# Fitting a minibinder to a MarR regulator

The surface this binder covers is mostly helical, a stretch of methionine, leucine and tyrosine side chains mixed with charged ones. It belongs to a MarR family transcriptional regulator from Andreprevotia.

Target sequence: MDMKKPDFTQRFGFLVNDVARLHGRRFDQRVREIGLTRAQCRVLGTLYMRDGQSQAALAELLEQTPMAIARMTDRMEAAGWLRREPHPDDRRIKLLFLNDAAEGALREAMRIGDSVQAEALAGLSDDETSQLLALLQKARTNLAQLERPEYVPPDD

Starting minibinder, 94 residues: RSIRKLLFFFAFVYPNPNNKRALELFKEMLVEILRDNGVTVSPSEIVRDEEVFRRLRDILIEELFRFIEEEGIDFSSPEVARSIIDEILSRVRR

The predicted pose of the binder on its target:
């Protein structure tokens, strides 16, 4: 069955969302080869930046439900990526810590990201790539400005 | 406190600016980087003090170049690397 190209393929919003979806699917396929999902990479990255987070803190940081984080971190513990230790002040709270293998997994996930980017940008020159990223950054800035609260810092 | 922790966090998490918990963690890391480079400040001083912000930017750029050299990470150019640092810091000044 042939998939017809939507009428909106030249619209900025459609194109950005579709590229992001395809990029994400490719990244997900590649990281599964090393035993990780994208969501698990986010947990590893958070704990790599600051170890010893509770499941509640991770759920808040990663905008996931407590149940989703609990199931995900259970699987990650079983796979050897992290371990749980009781909080020194409240043993009902479990803190999550990275195991030694986690840094290597994060490095490989970064390499996979670079590889997927290279696949997505195949055929572009260095100048074309730089221009594309700069133009996307301008669009991002335009949209991000619309989300700011009405607070203006004293000096920028 | 290496730039590596910040880059991995940014690469995989990229905090939503409305997620106050993620922004707080990000600012704590920046304070630690400054302290490791001899500058002791609060998170509010990073936002409000132009000299502190300039110092932070210079430190992060230097750390990123050193990290690239040591690790062989493929950042396409010095301009792209500086743009990455400026993007990271935009979370602080907004």
């Amino acid at each position: 069955m042939d998939m017809k190209k939507p009428d909106f393929t030249q619209r900025f919003g459609f194109l950005v969302n579709d590229v992001a979806r395809l990029h994400g699917r490719r990244f997900d396929q590649r990281v599964r080869e090393i035993g990780l999902t994208r969501a698990q990479c986010r947990v590893l990255g958070t704990l790599y930046m600051r170890d010893g987070q509770s499941q509640a803190a991770l759920a808040e940081l990663l905008e996931q439900t407590p149940m989703a984080i609990a199931r995900m971190t259970d699987r990650m513990e079983a796979a050897g990526w992290l371990r749980r230790e009781p909080h020194p002040d409240d043993r009902r709270i479990k803190l999550l810590f990275l195991n030694d293998a986690a840094e290597g997994a994060l490095r490989e996930a970064m390499r996979i990201g670079d590889s997927v980017q290279a696949e997505a940008l195949a055929g572009l020159s260095d100048d074309e790539t730089s221009q594309l990223l700069a133009l996307l950054q301008k669009a991002r800035t335009n949209l991000a400005q619309l989300e700011r609260p009405e607070y203006v810092p004293p000096d920028d | 406190r290496s730039i590596r922790k910040l880059l991995f966090f940014f690469a995989f998490v990229y905090p939503n600016p409305n997620n106050k918990r993620a922004l707080e963690l990000f600012k704590e890391m920046l304070v630690e980087i400054l302290r490791d480079n001899g500058v002791t400040v609060s998170p509010s001083e990073i936002v409000r003090d132009e000299e502190v912000f300039r110092r932070l930017r210079d430190i992060l750029i230097e750390e990123l170049f050193r990290f690239i050299e040591e690790e062989g990470i493929d950042f396409s150019s010095p301009e792209v690397a500086r743009s990455i640092i400026d993007e990271i810091l935009s979370r602080v000044r907004r």

Every structure and outcome here reflects a computed view of the interface, with nothing measured in a lab. Each round alters the incumbent, the best design so far, and changes carry forward only when a variant takes its place.

## Helices 1 and 2 and their surroundings

Q: Binder F8, in helix 1, nestles among target Y48, L106, R107 and M110. What does F8L do?

A: It is predicted to diminish binding, and no reliable pose emerges. Leucine is still hydrophobic, but probably cannot cover this patch as a broad aromatic ring does.

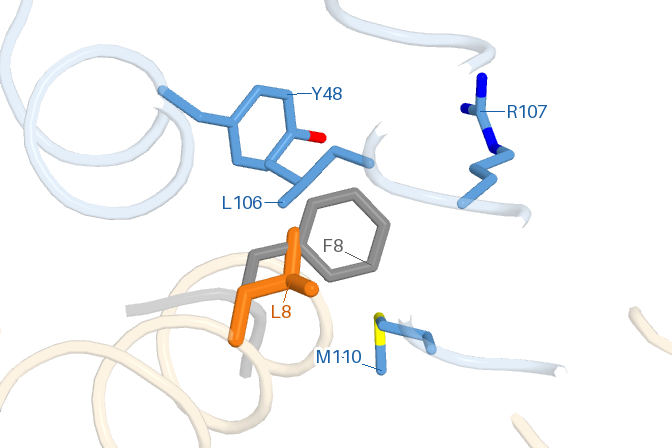
F8L, with the old side chain in gray, the new in orange, and target Y48, L106, R107 and M110 in blue. Only one of the repeated predictions is pictured each time, with dashes for its possible hydrogen bonds; only those that persist from model to model count as bonds in the text.

Q: Binder Y14, in a loop, only grazes target R140. How does Y14D fare?

A: It ranks about the same, so the incumbent stays. The aspartate finds no lasting partner, and binder N16 and N19 each lose a hydrogen bond. The tyrosine seems to contribute little.

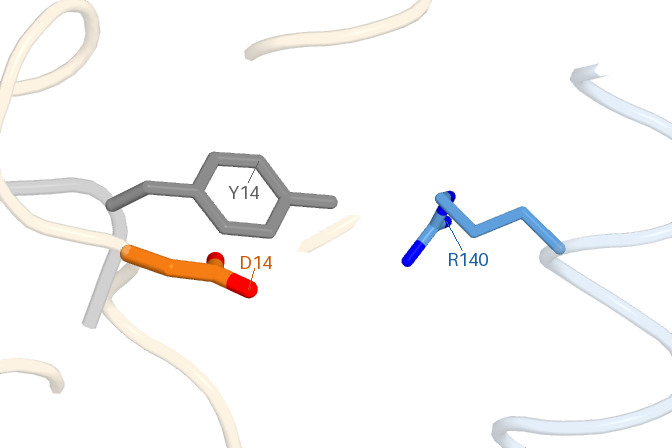
Y14D beside target R140.

Q: Binder L25, in helix 2, rests against target M49, R50 and L61. What follows from L25Y?

A: The variant is expected to be a much weaker binder and cannot be placed with confidence. Tyrosine may be too bulky and polar for a space that suits leucine.

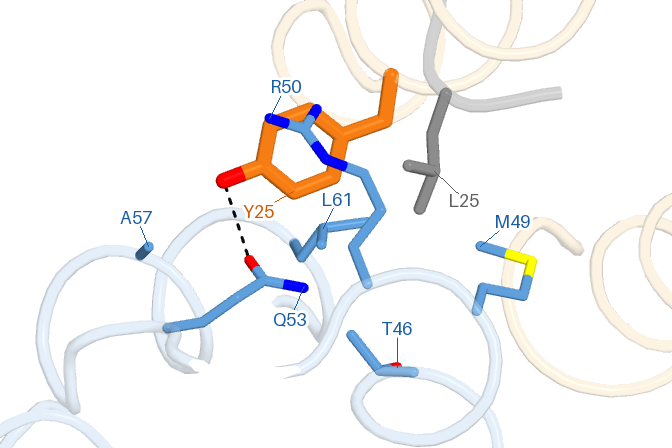
L25Y among target residues including M49, R50 and L61.

Q: Binder F8 lies on its patch around target M110, binder R48 in helix 3 brushes target P154, and binder I73, in a loop, has no stable contact. What if F8Y, R48G and I73Y come together?

A: The calculation strongly favors the trio, which becomes the incumbent. Binder Y8 keeps the same partners, G48 has none, and Y73 just reaches target D114. A ring at position 8 apparently remains a good fit, but the contacts do not explain the gain, and no single change can be credited.

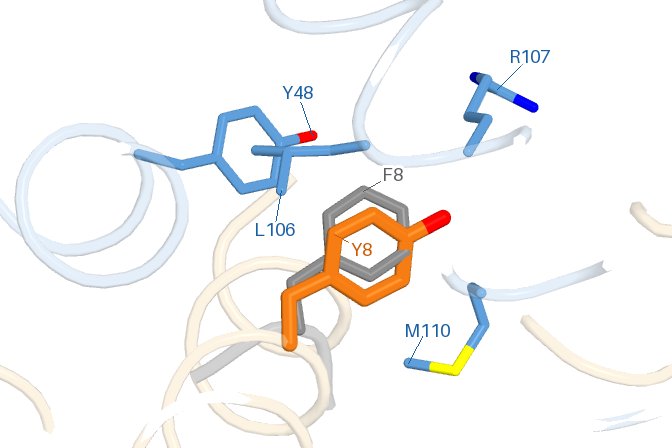
F8Y with target Y48, L106, R107 and M110.

Q: Binder A22, in helix 2, lightly touches target L61. What comes of A22N?

A: It ranks lower. The asparagine hydrogen-bonds to the backbone of target L61, but binder L6 leaves target M49. The larger side chain may nudge the helices out of position.

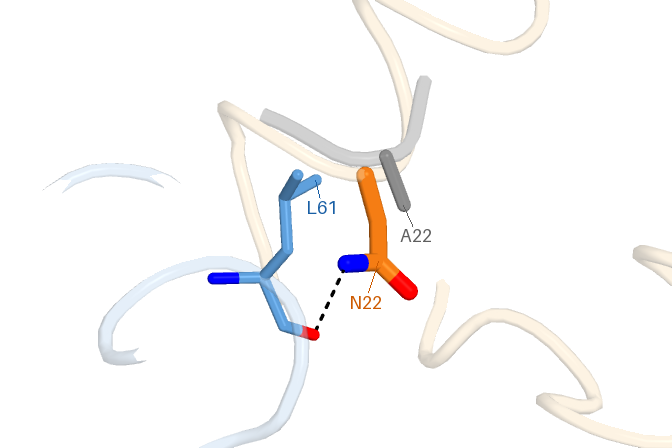
A22N beside target L61.

## The charged rim and the central helices

Q: Binder R94, at the chain's end, has no regular partner on the target. How does R94E compare?

A: The calculation disfavors it. The glutamate forms a salt bridge with target R140, while binder E87 loses its own bridge to that arginine. The new pairing appears only to displace an existing one.

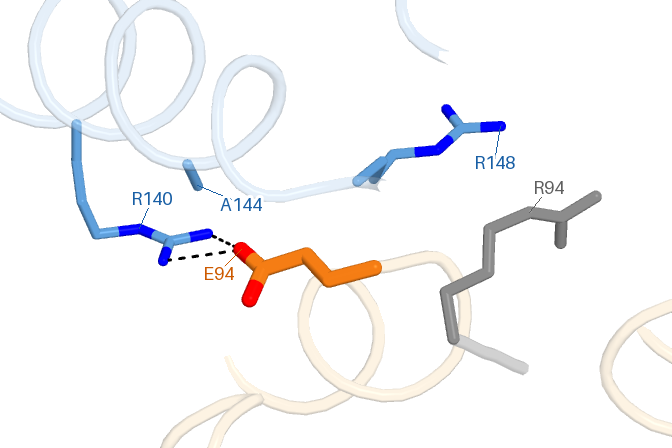
R94E with target R140, A144 and R148.

Q: Binder F12, in helix 1, presses on target C41, L106, A109 and M110. In helix 2, binder E28 pairs with target R50 and binder M29 meets target M49. What do F12H, E28Q and M29L do together?

A: They are predicted to diminish binding sharply, leaving no trustworthy pose. A polar ring in a hydrophobic site is a plausible cause, but removing a charge or reshaping position 29 could also matter.

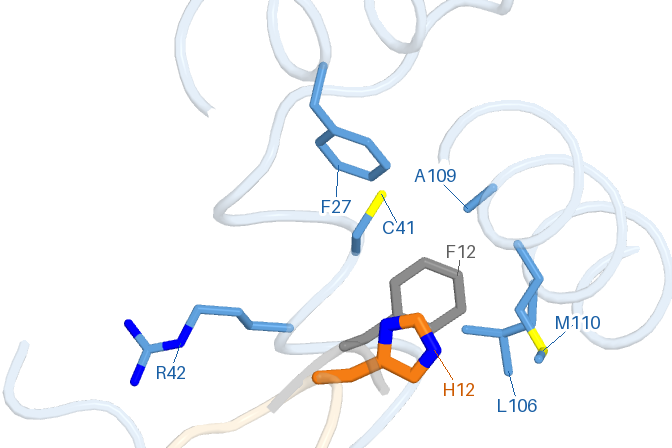
F12H among target F27, C41, R42, L106, A109 and M110.

Q: Binder R4, in helix 1, leans on target Y48 and bridges to target E103, close to the like-charged target R107. What does reversing the charge with R4E do?

A: A weaker binder is expected. The glutamate bridges to target R107 and hydrogen-bonds to target Y48, but the E103 pairing goes, as does the bridge from binder R21 to target E60. Those losses may outweigh the gains.

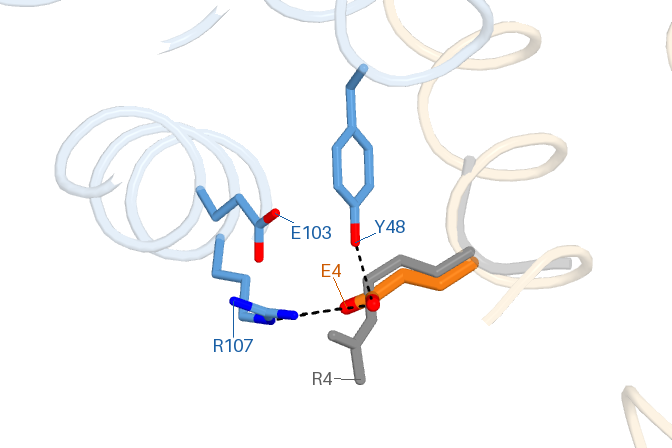
R4E with target Y48, E103 and R107.

Q: Binder E71, in helix 4, forms a salt bridge with target R107. What happens when E71D shortens it?

A: The ranking hardly moves, and the change is not kept. Aspartate makes the same bridge, suggesting that either length will serve.

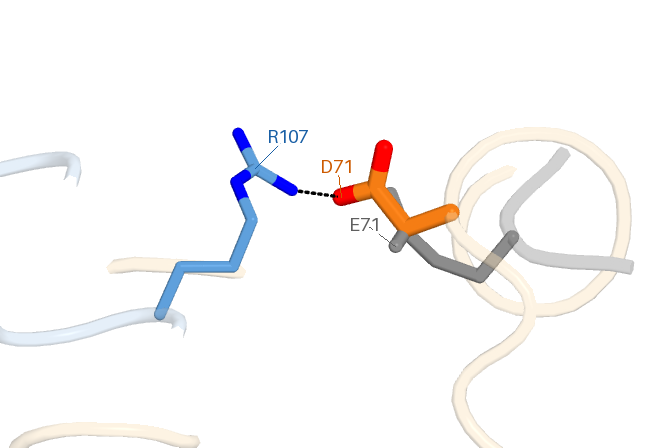
E71D beside target R107.

Q: Binder A11, in helix 1, sits against target M110. How does A11M fare?

A: It is predicted to boost binding and joins the incumbent. Methionine keeps that contact, while binder F9 reaches target L61 and binder N16 hydrogen-bonds to target E63. A longer nonpolar side chain probably fills the space beside M110 more fully.

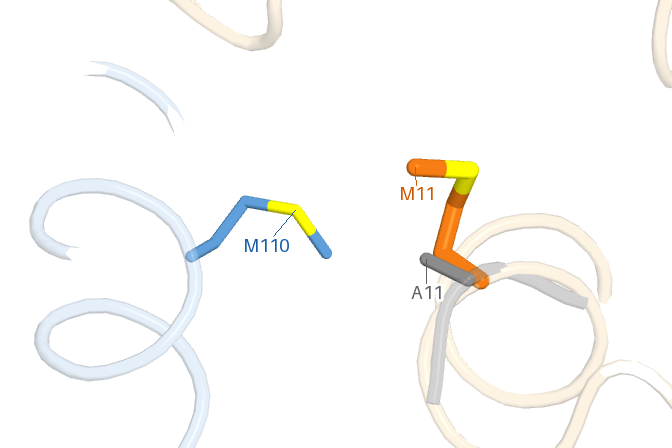
A11M beside target M110.

Q: Binder A22 still skims target L61. What does the longer amide of A22Q bring?

A: This variant ranks below the incumbent. Like asparagine, glutamine hydrogen-bonds to the backbone of target L61, but binder F9 loses its hold on that residue. The bond seems not to repay the room it takes.

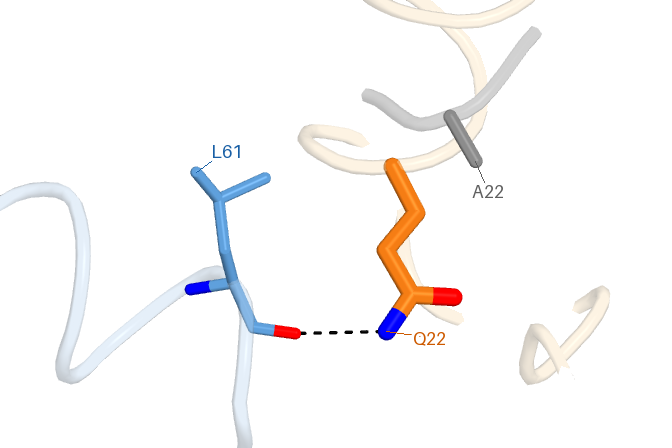
A22Q beside target L61.

Q: Binder S90, in helix 5, makes no persistent target contact. What is the effect of S90E?

A: Predicted binding is essentially unchanged, so serine stays. The glutamate also goes unpartnered, which likely explains why its charge matters little.

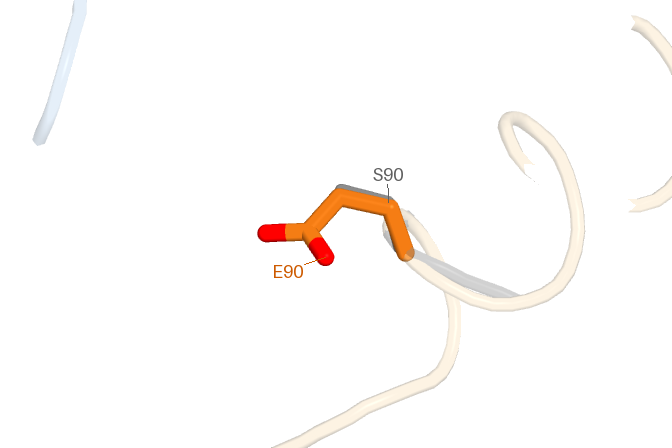
S90E, with no target residue near enough to draw.

Q: Binder F12 occupies the site lined by target C41, L106, A109 and M110. In helix 2, binder A22 grazes target L61 and binder F26 lies against target M49. What results from F12D, A22I and F26I?

A: The combination ranks far lower, with no dependable pose. Burying a charge among nonpolar groups is usually costly, although either isoleucine could share the blame.

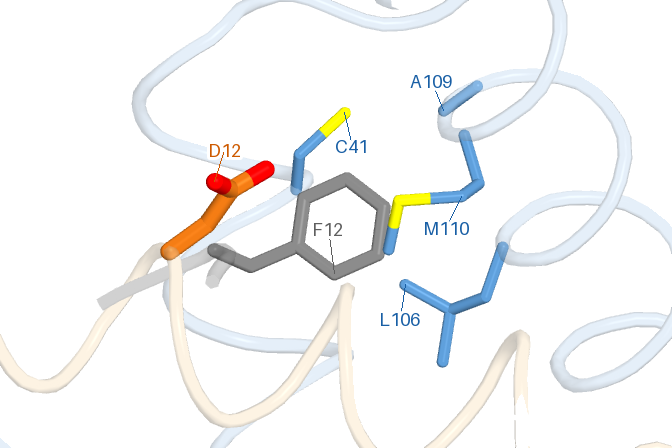
F12D, laid onto the earlier design's pose, with target C41, L106, A109 and M110.

Q: Binder A22 has only glancing contact with the hydrophobic target L61. How does A22L do alone?

A: It is heavily disfavored by the calculation. The leucine packs against L61, but binder L6, Y8 and F9 lose contact with target M49, R107 and L61, respectively. Since polar and nonpolar replacements both rank lower, size is the likely problem.

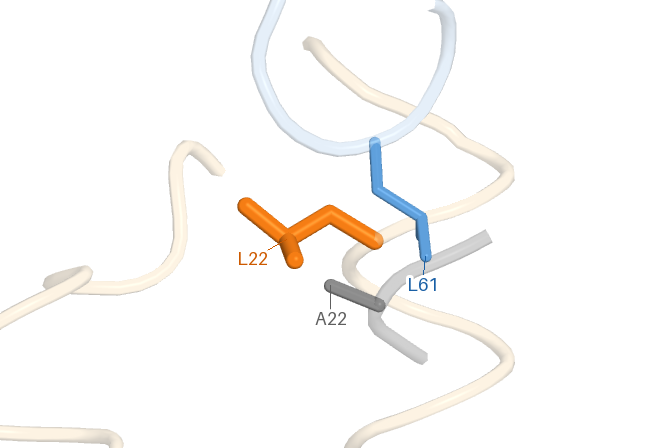
A22L beside target L61.

## The loops and the face of helix 1

Q: Binder D74, in a loop, has no settled contact with the target. What does D74S do?

A: The variant is expected to be a stronger binder and takes over as incumbent. Serine hydrogen-bonds to target D114 through both side chain and backbone, and binder Y73 settles on target M110. Removing a negative charge plausibly lets the loop approach the acidic D114.

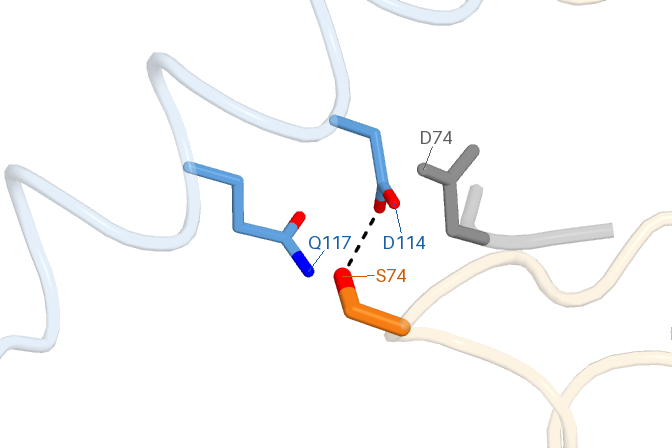
D74S, with the old binder laid onto the new pose, near target D114 and Q117.

Q: Binder N16, in the loop after helix 1, now only brushes target E63. How does N16D compare?

A: The two designs rank roughly level, and asparagine remains. The aspartate lies close to the like-charged E63, but water around the loop may soften the repulsion.

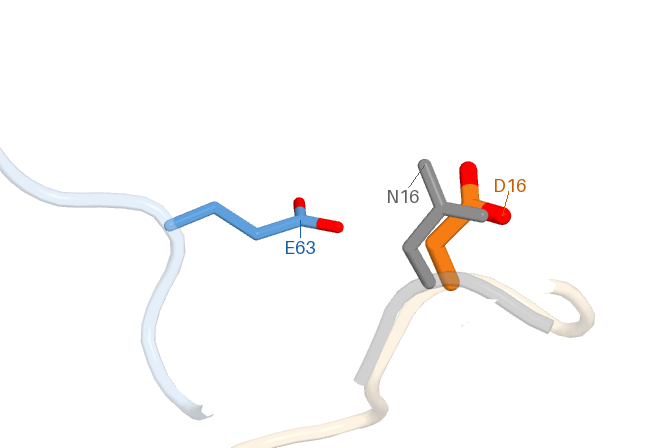
N16D beside target E63.

Q: Binder M11 rests on target M110. What comes of M11L?

A: The calculation has no clear preference, so methionine is retained. Leucine also packs against M110, suggesting that nonpolar bulk matters more here than exact shape.

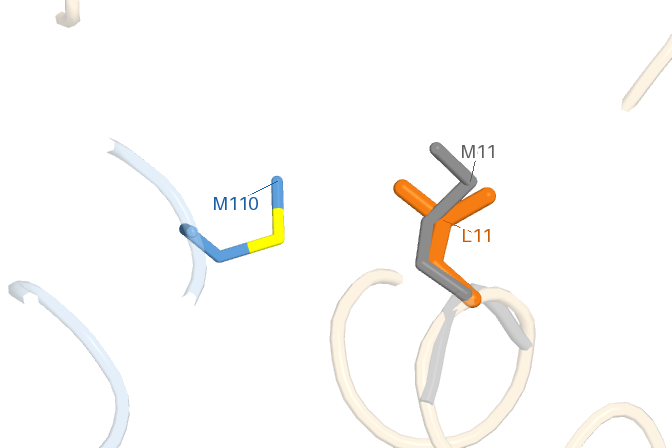
M11L beside target M110.

## The whole interface

The best design carries F8Y, A11M, R48G, I73Y and D74S. It ranks far higher than the start, and its interface is predicted with confidence.

Final sequence: RSIRKLLYFFMFVYPNPNNKRALELFKEMLVEILRDNGVTVSPSEIVGDEEVFRRLRDILIEELFRFIEEEGYSFSSPEVARSIIDEILSRVRR

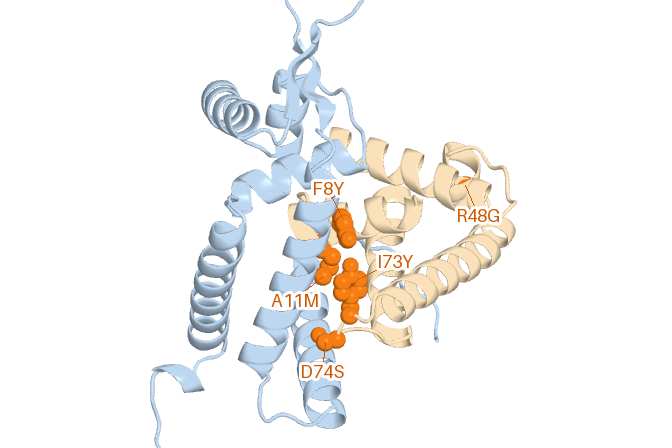
The final complex, with the target in pale blue, the binder in pale orange, and side chains that differ from the start as orange spheres.

The predictions favor a hydrophobic face on binder helix 1, laid over the target surface around L106 and M110. That means an aromatic ring at position 8, methionine or leucine at 11, and probably phenylalanine at 12, though that residue is only ever replaced alongside others. Binder F9, L25 and M29 cover the patch around target M49. There, leucine is much preferred to tyrosine at 25, and alanine at 22 outranks every larger residue tried beside target L61.

Around this core, the predictions favor a small, neutral hydrogen-bonding residue at binder position 74, facing target D114. The best design also keeps salt bridges from binder R4, R21, E28, E71 and E87 to target E103, E60, R50, R107 and R140, respectively, with either acid serving at 71. Binder positions 14, 16 and 90 tolerate the acids tried. The calculations argue against crowding helix 2, probably against polar residues at 12, and against adding a hydrogen bond or salt bridge at the expense of contacts already in place.